# Side-chain substitutions in a nanobody against Bsl4628

The site on the bacterial protein Bsl4628 posed a problem of mixed chemistry. Its largely helical surface placed methionines and leucines among acidic and basic side chains, and a binder covering such a surface has to bury nonpolar groups without stranding charges away from water.

Target sequence: MHDVREKQREARRKIIRQWAKLPKDKRQSMEGISEFARTAAQQNEKAFVRSRRDPHEKIMGWLLPRAHL

Starting nanobody sequence: QVQLQESGGGLVQAGGSLRLSCAASERADNIISMGWYRQAPGKEREFVATIDGGGYPHYADSVKGRFTISRDNAKNTVYLQMNSLKPEDTAVYYCAALVRRGGIGRDYWGQGTQVTVSS

Co-folded model of the target and the binder:
């Protein structure tokens, strides 16, 4: 339980940082955010192995509050 | 394809409450996220709250503890309960839905509903 949460926190920090470095046009649409989130879910599958939530949806929940739509 | 119908906006005194609703015109089994954004005059549109397909909510820091987002899956409807309203909550509130179409997300937006909080 504890190690799984820490692995996910590390992935979350990495994913948000990677997203924030994208060009503005890729961060300002829901389509662009969704495409990034799908790729990030695939690239970080191990961080979500014990999650009951869909990784794509979870990542969207992290990114949408930070987006300027 | 997907149309969003907003309701519940209006004029309310500071400290009051309002409940916004956003109904999708048809079932969208692939809804990734639904939520609310707001835009005050002279400001950029800002995030308020979202709820994902599994029912997990997210909130802007400015509304945490005062606003509650929820959804009724049977009605394809999302609600925003707004309590302890402040004049700075005055804005046009937009409902938005992100729907998966063919492996990519497509966003749909409502027309907006005015919320005005008087001192």
């Amino acid at each position: 339980m504890h190690d799984v949460r820490e692995k996910q926190r590390e992935a979350r920090r990495k994913i948000i940082r990677q997203w924030a470095k994208l060009p503005k046009d890729k961060r300002q649409s829901m389509e662009g955010i969704s495409e990034f989130a799908r790729t990030a879910a695939q690239q970080n599958e191990k961080a979500f192995v014990r999650s009951r939530r869909d990784p794509h949806e979870k990542i969207m929940g992290w990114l949408l509050p930070r987006a300027h739509l | 394809q997907v149309q969003l119908q907003e309701s519940g906006g209006g004029l309310v005194q500071a400290g009051g409450s309002l409940r916004l609703s956003c109904a999708a015109s048809e079932r969208a089994d692939n809804i990734i996220s639904m939520g609310w954004y707001r835009q005050a005059p002279g400001k950029e549109r800002e995030f308020v709250a979202t709820i994902d397909g599994g029912g997990y909510p997210h909130y802007a820091d400015s509304v945490k503890g005062r606003f509650t987002i929820s959804r009724d899956n049977a009605k394809n409807t999302v609600y925003l309960q707004m309590n302890s309203l402040k004049p700075e909550d005055t804005a046009v509130y937009y409902c938005a839905a992100l729907v998966r179409r063919g492996g990519i997300g497509r966003d749909y937006w409502g027309q907006g509903t005015q919320v005005t909080v008087s001192s």

Numbering is sequential along each chain and follows no antibody scheme. All structures and binding effects were computed rather than measured.

In the starting model, the binder's framework residues Tyr37, Phe47 and Trp109 covered target Met30, Leu64, Pro65 and Leu69, and all three CDR loops made contact. Each mutant was built on and compared with the template, the best design up to that point, and only a predicted improvement replaced it.

## I32E

The I32E mutant was predicted to bind far more strongly than the starting design. In CDR1, Ile32 had rested against target Met60, whereas Glu32 formed a hydrogen bond to target Ser34 and a salt bridge to target Arg38. Pairing a carboxylate with these polar groups plausibly drove the gain, although the whole pose also shifted.

Binder Glu44, Tyr56 and His58 gained hydrogen bonds to target His68, Arg53 and the Glu57 backbone, respectively. Binder Tyr37 lost its packing against target Met30, binder Asp52 its salt bridge to target Arg53, and binder Arg100 its hydrogen bond to target His56. This mutant became the template.

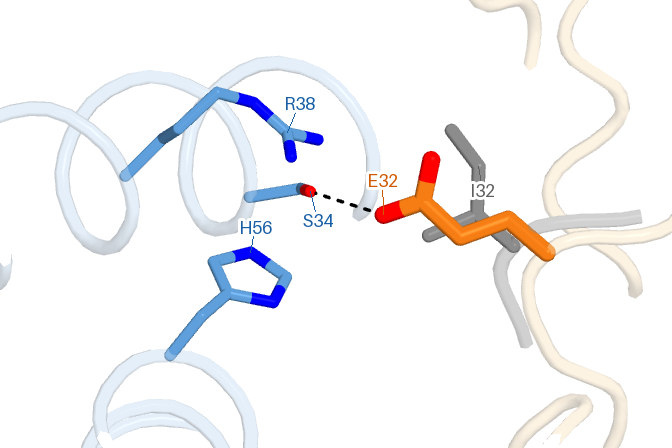
I32E with the old binder laid onto the new pose, showing the old side chain in gray, the new one in orange, and target Ser34, Arg38 and His56 in blue. The close-ups each come from a single predicted structure, whose polar contacts are dashed; only those that persist from model to model count as bonds in the text.

## Y56F

The complex bearing Y56F was computed to be about as tight as the template's. Tyr56 in CDR2 had both touched and hydrogen-bonded to target Arg53. Phenylalanine gave up the bond but lay against target Arg53 and Glu57, suggesting that the hydroxyl was dispensable.

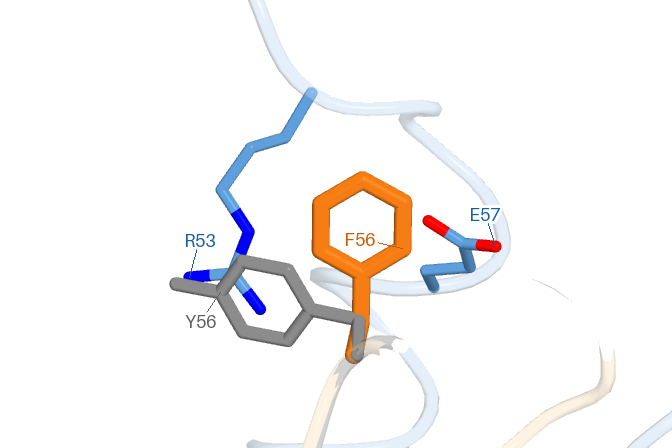
Y56F beside target Arg53 and Glu57.

## D107L

Predicted binding deteriorated sharply with D107L. Asp107 in CDR3 had sat against target Ser29 and Met30 and hydrogen-bonded to the backbone of target Met30 and Glu31. The mutant could not be placed reliably, so its contacts were unknown. Aspartate suits the exposed backbone amides at the start of a helix, and leucine presumably left them unsatisfied.

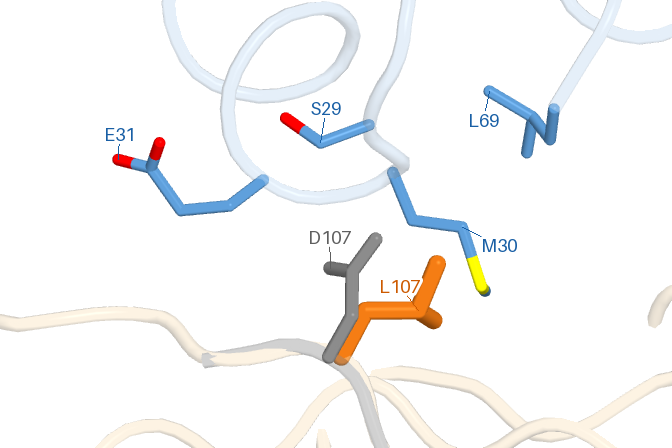
D107L laid onto the template's pose, with target Ser29, Met30, Glu31 and Leu69.

## Y56W

Modelling Y56W suggested essentially unchanged binding. Tryptophan preserved the packing against target Arg53 without tyrosine's hydrogen bond, and the larger ring found no additional partner.

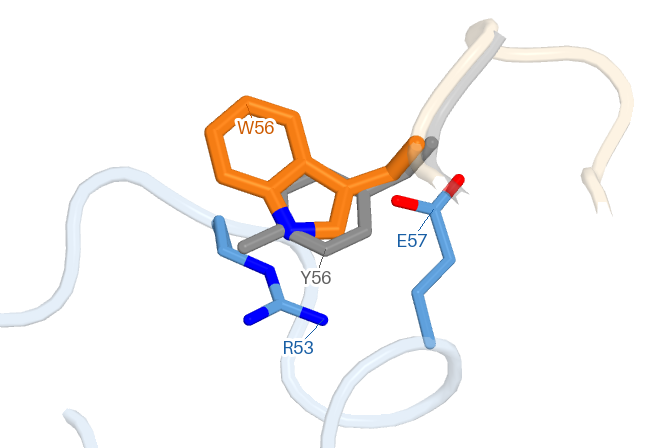
Y56W near target Arg53 and Glu57.

## E32Q

With E32Q, the binder was expected to bind less tightly. Glutamine kept the hydrogen bond to target Ser34 but lost the salt bridge to target Arg38. Because glutamine and glutamate are nearly the same shape, this pointed to a contribution from the charge itself.

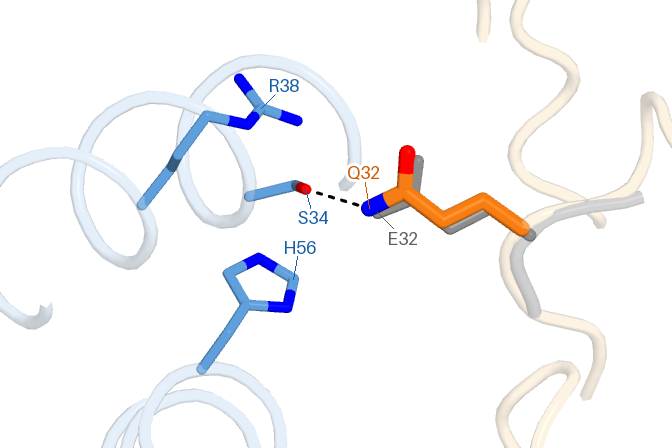
E32Q with target Ser34, Arg38 and His56.

## T50Y

The T50Y mutant was predicted to bind about as strongly as the template. Thr50 in CDR2 had touched target Leu64, and tyrosine reached target Met60 as well. The wider nonpolar contact brought no evident benefit, so threonine stayed.

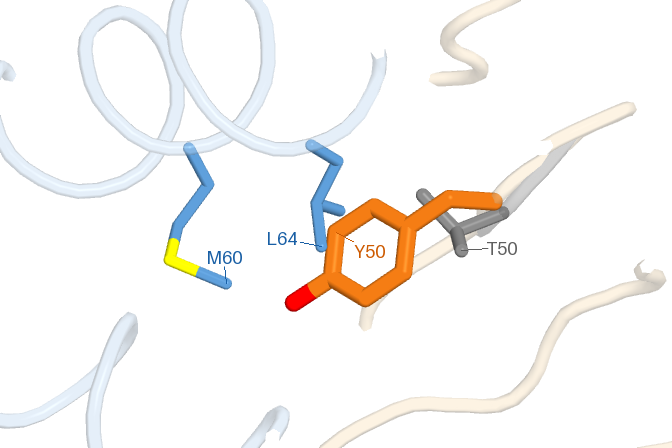
T50Y beside target Met60 and Leu64.

## R100L

The complex bearing R100L was predicted to be far looser than the template's. Arg100 in CDR3 had been notable only for lying near target Arg38, a seemingly unfavorable pairing of positive charges, yet the leucine mutant yielded no dependable pose. The contacts did not explain this result. Arginine may have supported the loop's shape or the broader charge balance.

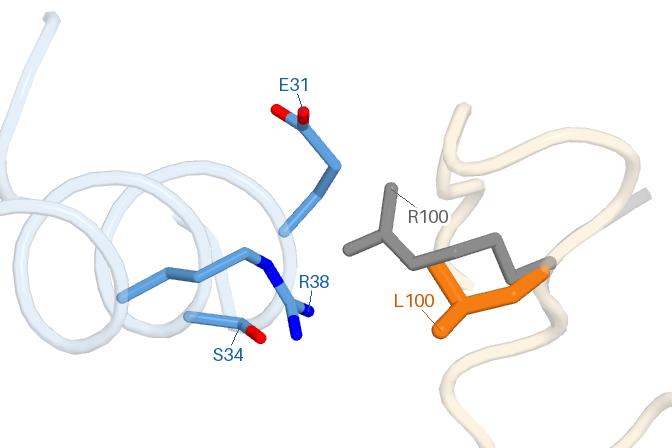
R100L laid onto the template's pose, with target Glu31, Ser34 and Arg38.

## H58Y

Predicted binding held steady with H58Y. Like histidine, tyrosine at this CDR2 position lay over target Gly61 and hydrogen-bonded to the backbone of target Glu57. It added packing and a hydrogen bond with target Arg53, while binder Tyr56 lost its own bond to that residue. Binder Arg45 and Arg100 gained hydrogen bonds to the target's Leu69 backbone and Ser34, respectively, but the rearrangement gave no net advantage.

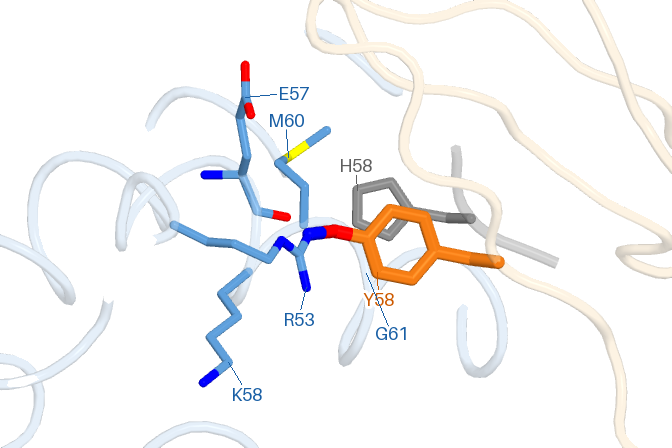
H58Y among target Arg53, Glu57, Lys58, Met60 and Gly61.

## Y59F

Calculations on Y59F indicated little change in binding. Tyr59 in CDR2 had only grazed target Pro65, and phenylalanine made no lasting contact, consistent with a peripheral position.

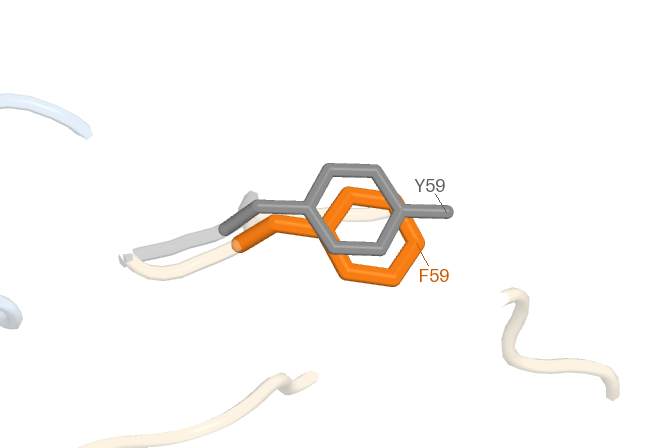
Y59F, with no target residue close enough to be drawn.

## H58D

With H58D, the binder was expected to bind much less tightly. Histidine had covered target Gly61 and bonded to the backbone of target Glu57, but no trustworthy arrangement emerged for aspartate. Since tyrosine was tolerated, the likely causes were the loss of a ring, a new negative charge near target Glu57, or both.

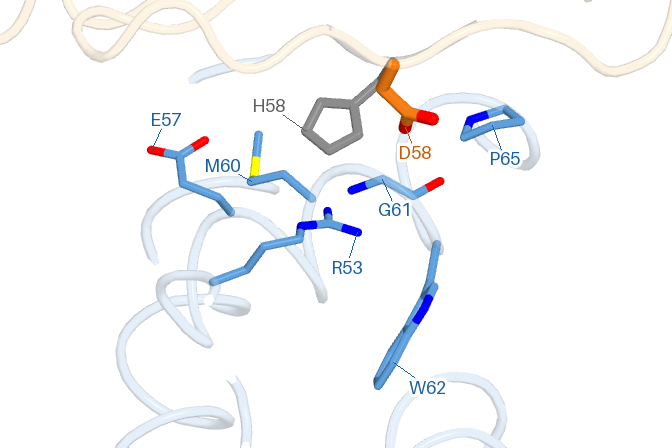
H58D laid onto the template's pose, with target Arg53, Glu57, Met60, Gly61, Trp62 and Pro65.

## R106S

The R106S mutant was predicted to bind about as well as the template. Arginine and serine at this CDR3 position both merely brushed target Glu31, so the charge seemed to matter little. Binder Arg45 gained a hydrogen bond to the backbone of target Leu69, without apparent benefit.

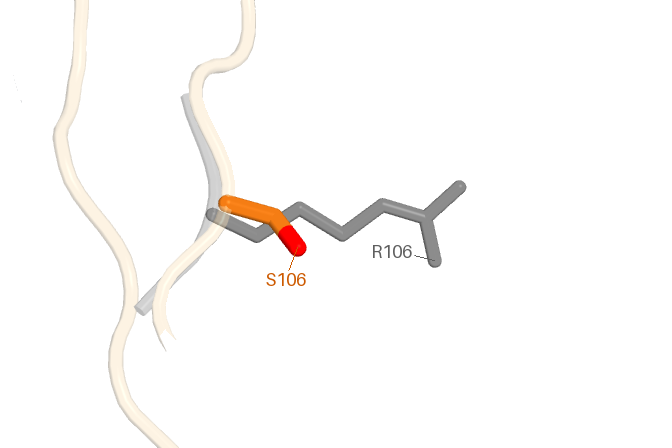
R106S, with no target residue near enough to appear.

## S33L

The complex bearing S33L was computed to be tighter than the template's. Ser33 in CDR1 had made no consistent contact, whereas leucine packed against target Met30 and Leu64. Burying these nonpolar side chains together plausibly outweighed the loss of contact between binder Asp52 and target Glu57. The template now carried I32E+S33L.

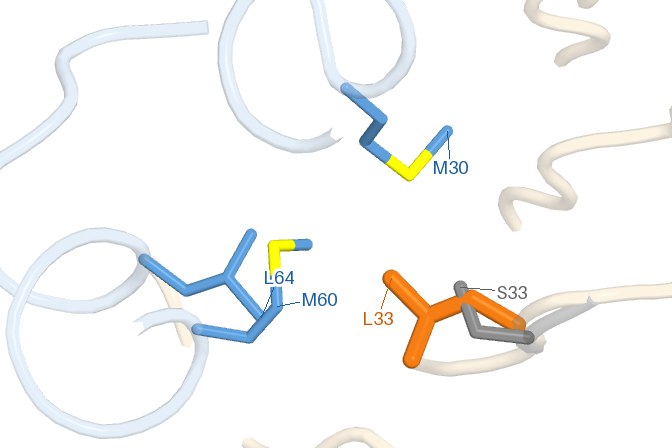
S33L with target Met30, Met60 and Leu64.

## P57L

With P57L, predicted binding stayed level with that of the new template. Neither proline nor leucine at this CDR2 position engaged the target steadily, so the added hydrophobic surface apparently had nothing to cover.

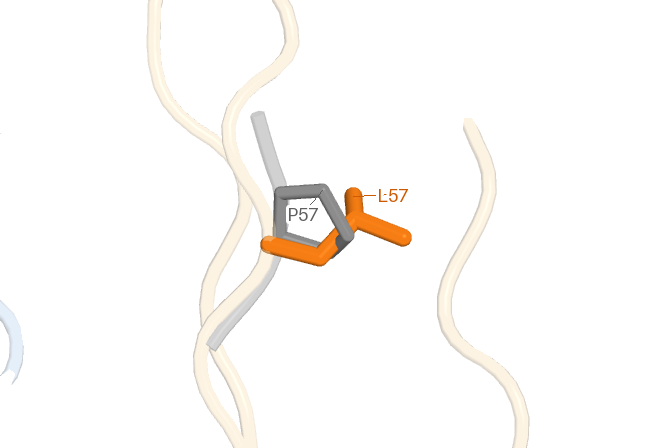
P57L, with no target residue within drawing range.

## E32S

Modelling E32S suggested poorer binding. Serine kept neither the hydrogen bond to target Ser34 nor the salt bridge to target Arg38, presumably because it was short as well as uncharged. Binder Asp52 regained contact with target Glu57, which did not make up the difference.

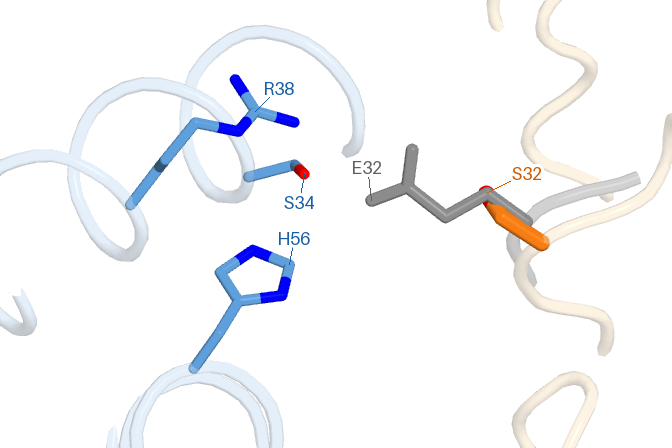
E32S near target Ser34, Arg38 and His56.

## Y56N

With Y56N, the binder was expected to bind about as tightly as before. In this template Tyr56 lay against target Arg53 and Glu57, and asparagine retained only the latter contact. Even the aromatic ring therefore appeared optional.

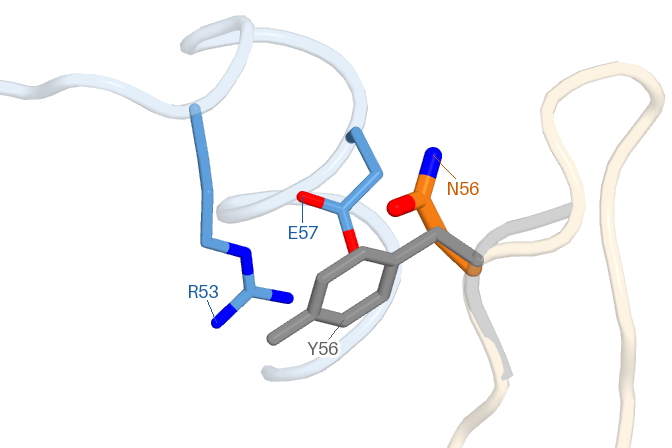
Y56N beside target Arg53 and Glu57.

## D107S

The D107S mutant was predicted to bind less strongly. Serine still touched target Met30 and hydrogen-bonded to target Glu31, and binder Asp52 again met target Glu57. However, aspartate's contact with target Ser29 and its bond to the backbone of target Met30 were gone. A small hydroxyl seemed to replace the carboxylate only in part, which fitted a milder predicted loss than leucine had caused on the earlier template.

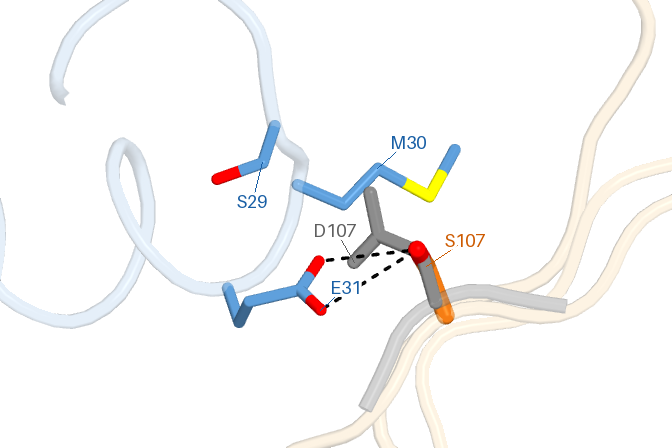
D107S with target Ser29, Met30 and Glu31.

## E32L

The complex bearing E32L was predicted to be much looser than the template's. Leucine lost the links to target Ser34 and Arg38 and found no stable replacement. Target Glu57 also lost its packing with binder Tyr56 and its backbone hydrogen bond with binder His58. This wider disturbance, with a nonpolar group in polar surroundings, may explain why leucine fared worse than serine.

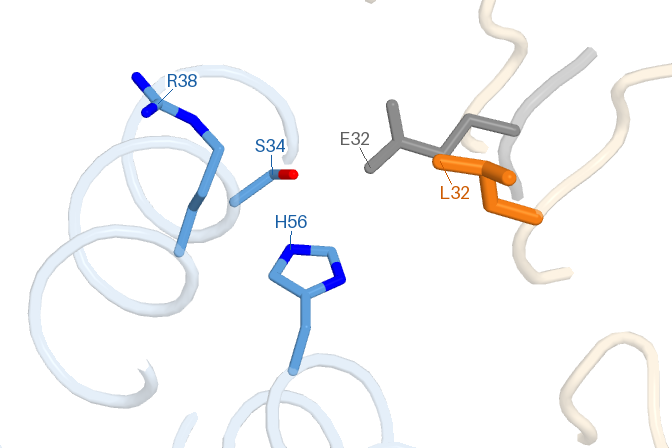
E32L near target Ser34, Arg38 and His56.

## I32E+S33L

The best design overall carried I32E+S33L. Its interface was modelled with confidence, and it was predicted to bind far better than the starting nanobody.

Final sequence: QVQLQESGGGLVQAGGSLRLSCAASERADNIELMGWYRQAPGKEREFVATIDGGGYPHYADSVKGRFTISRDNAKNTVYLQMNSLKPEDTAVYYCAALVRRGGIGRDYWGQGTQVTVSS

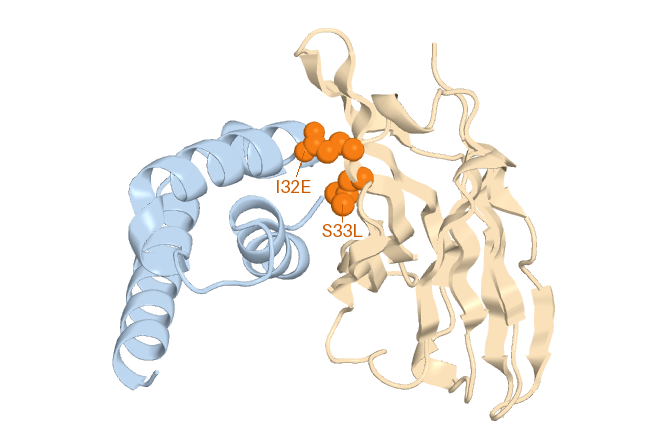
The whole final complex, with the target in pale blue, the binder in pale orange and the I32E+S33L side chains as orange spheres.

The predictions favored a binder with carboxylates flanking a nonpolar center. Binder position 32 did best with glutamate, which had the reach and charge to engage target Ser34 and Arg38. Position 107 did best with aspartate, bonded to the backbone of target Met30 and Glu31. Leucine at position 33 covered target Met30 and Leu64, a patch also contacted by binder Phe47, Thr50, Ala96 and Leu98, while binder Tyr37 and Trp109 lay against target Leu69.

The models also favored a hydrogen-bonding ring, histidine or tyrosine, at binder position 58, and arginine over leucine at 100. In the final model that arginine formed a salt bridge with target Glu35, a possible reason for its value. The substitutions tried at binder positions 50, 56, 57, 59 and 106 made little difference. The changes to avoid, on these predictions, were removing the charge at 32, 100 or 107, especially with a hydrophobic side chain, and placing aspartate at 58 beside target Glu57.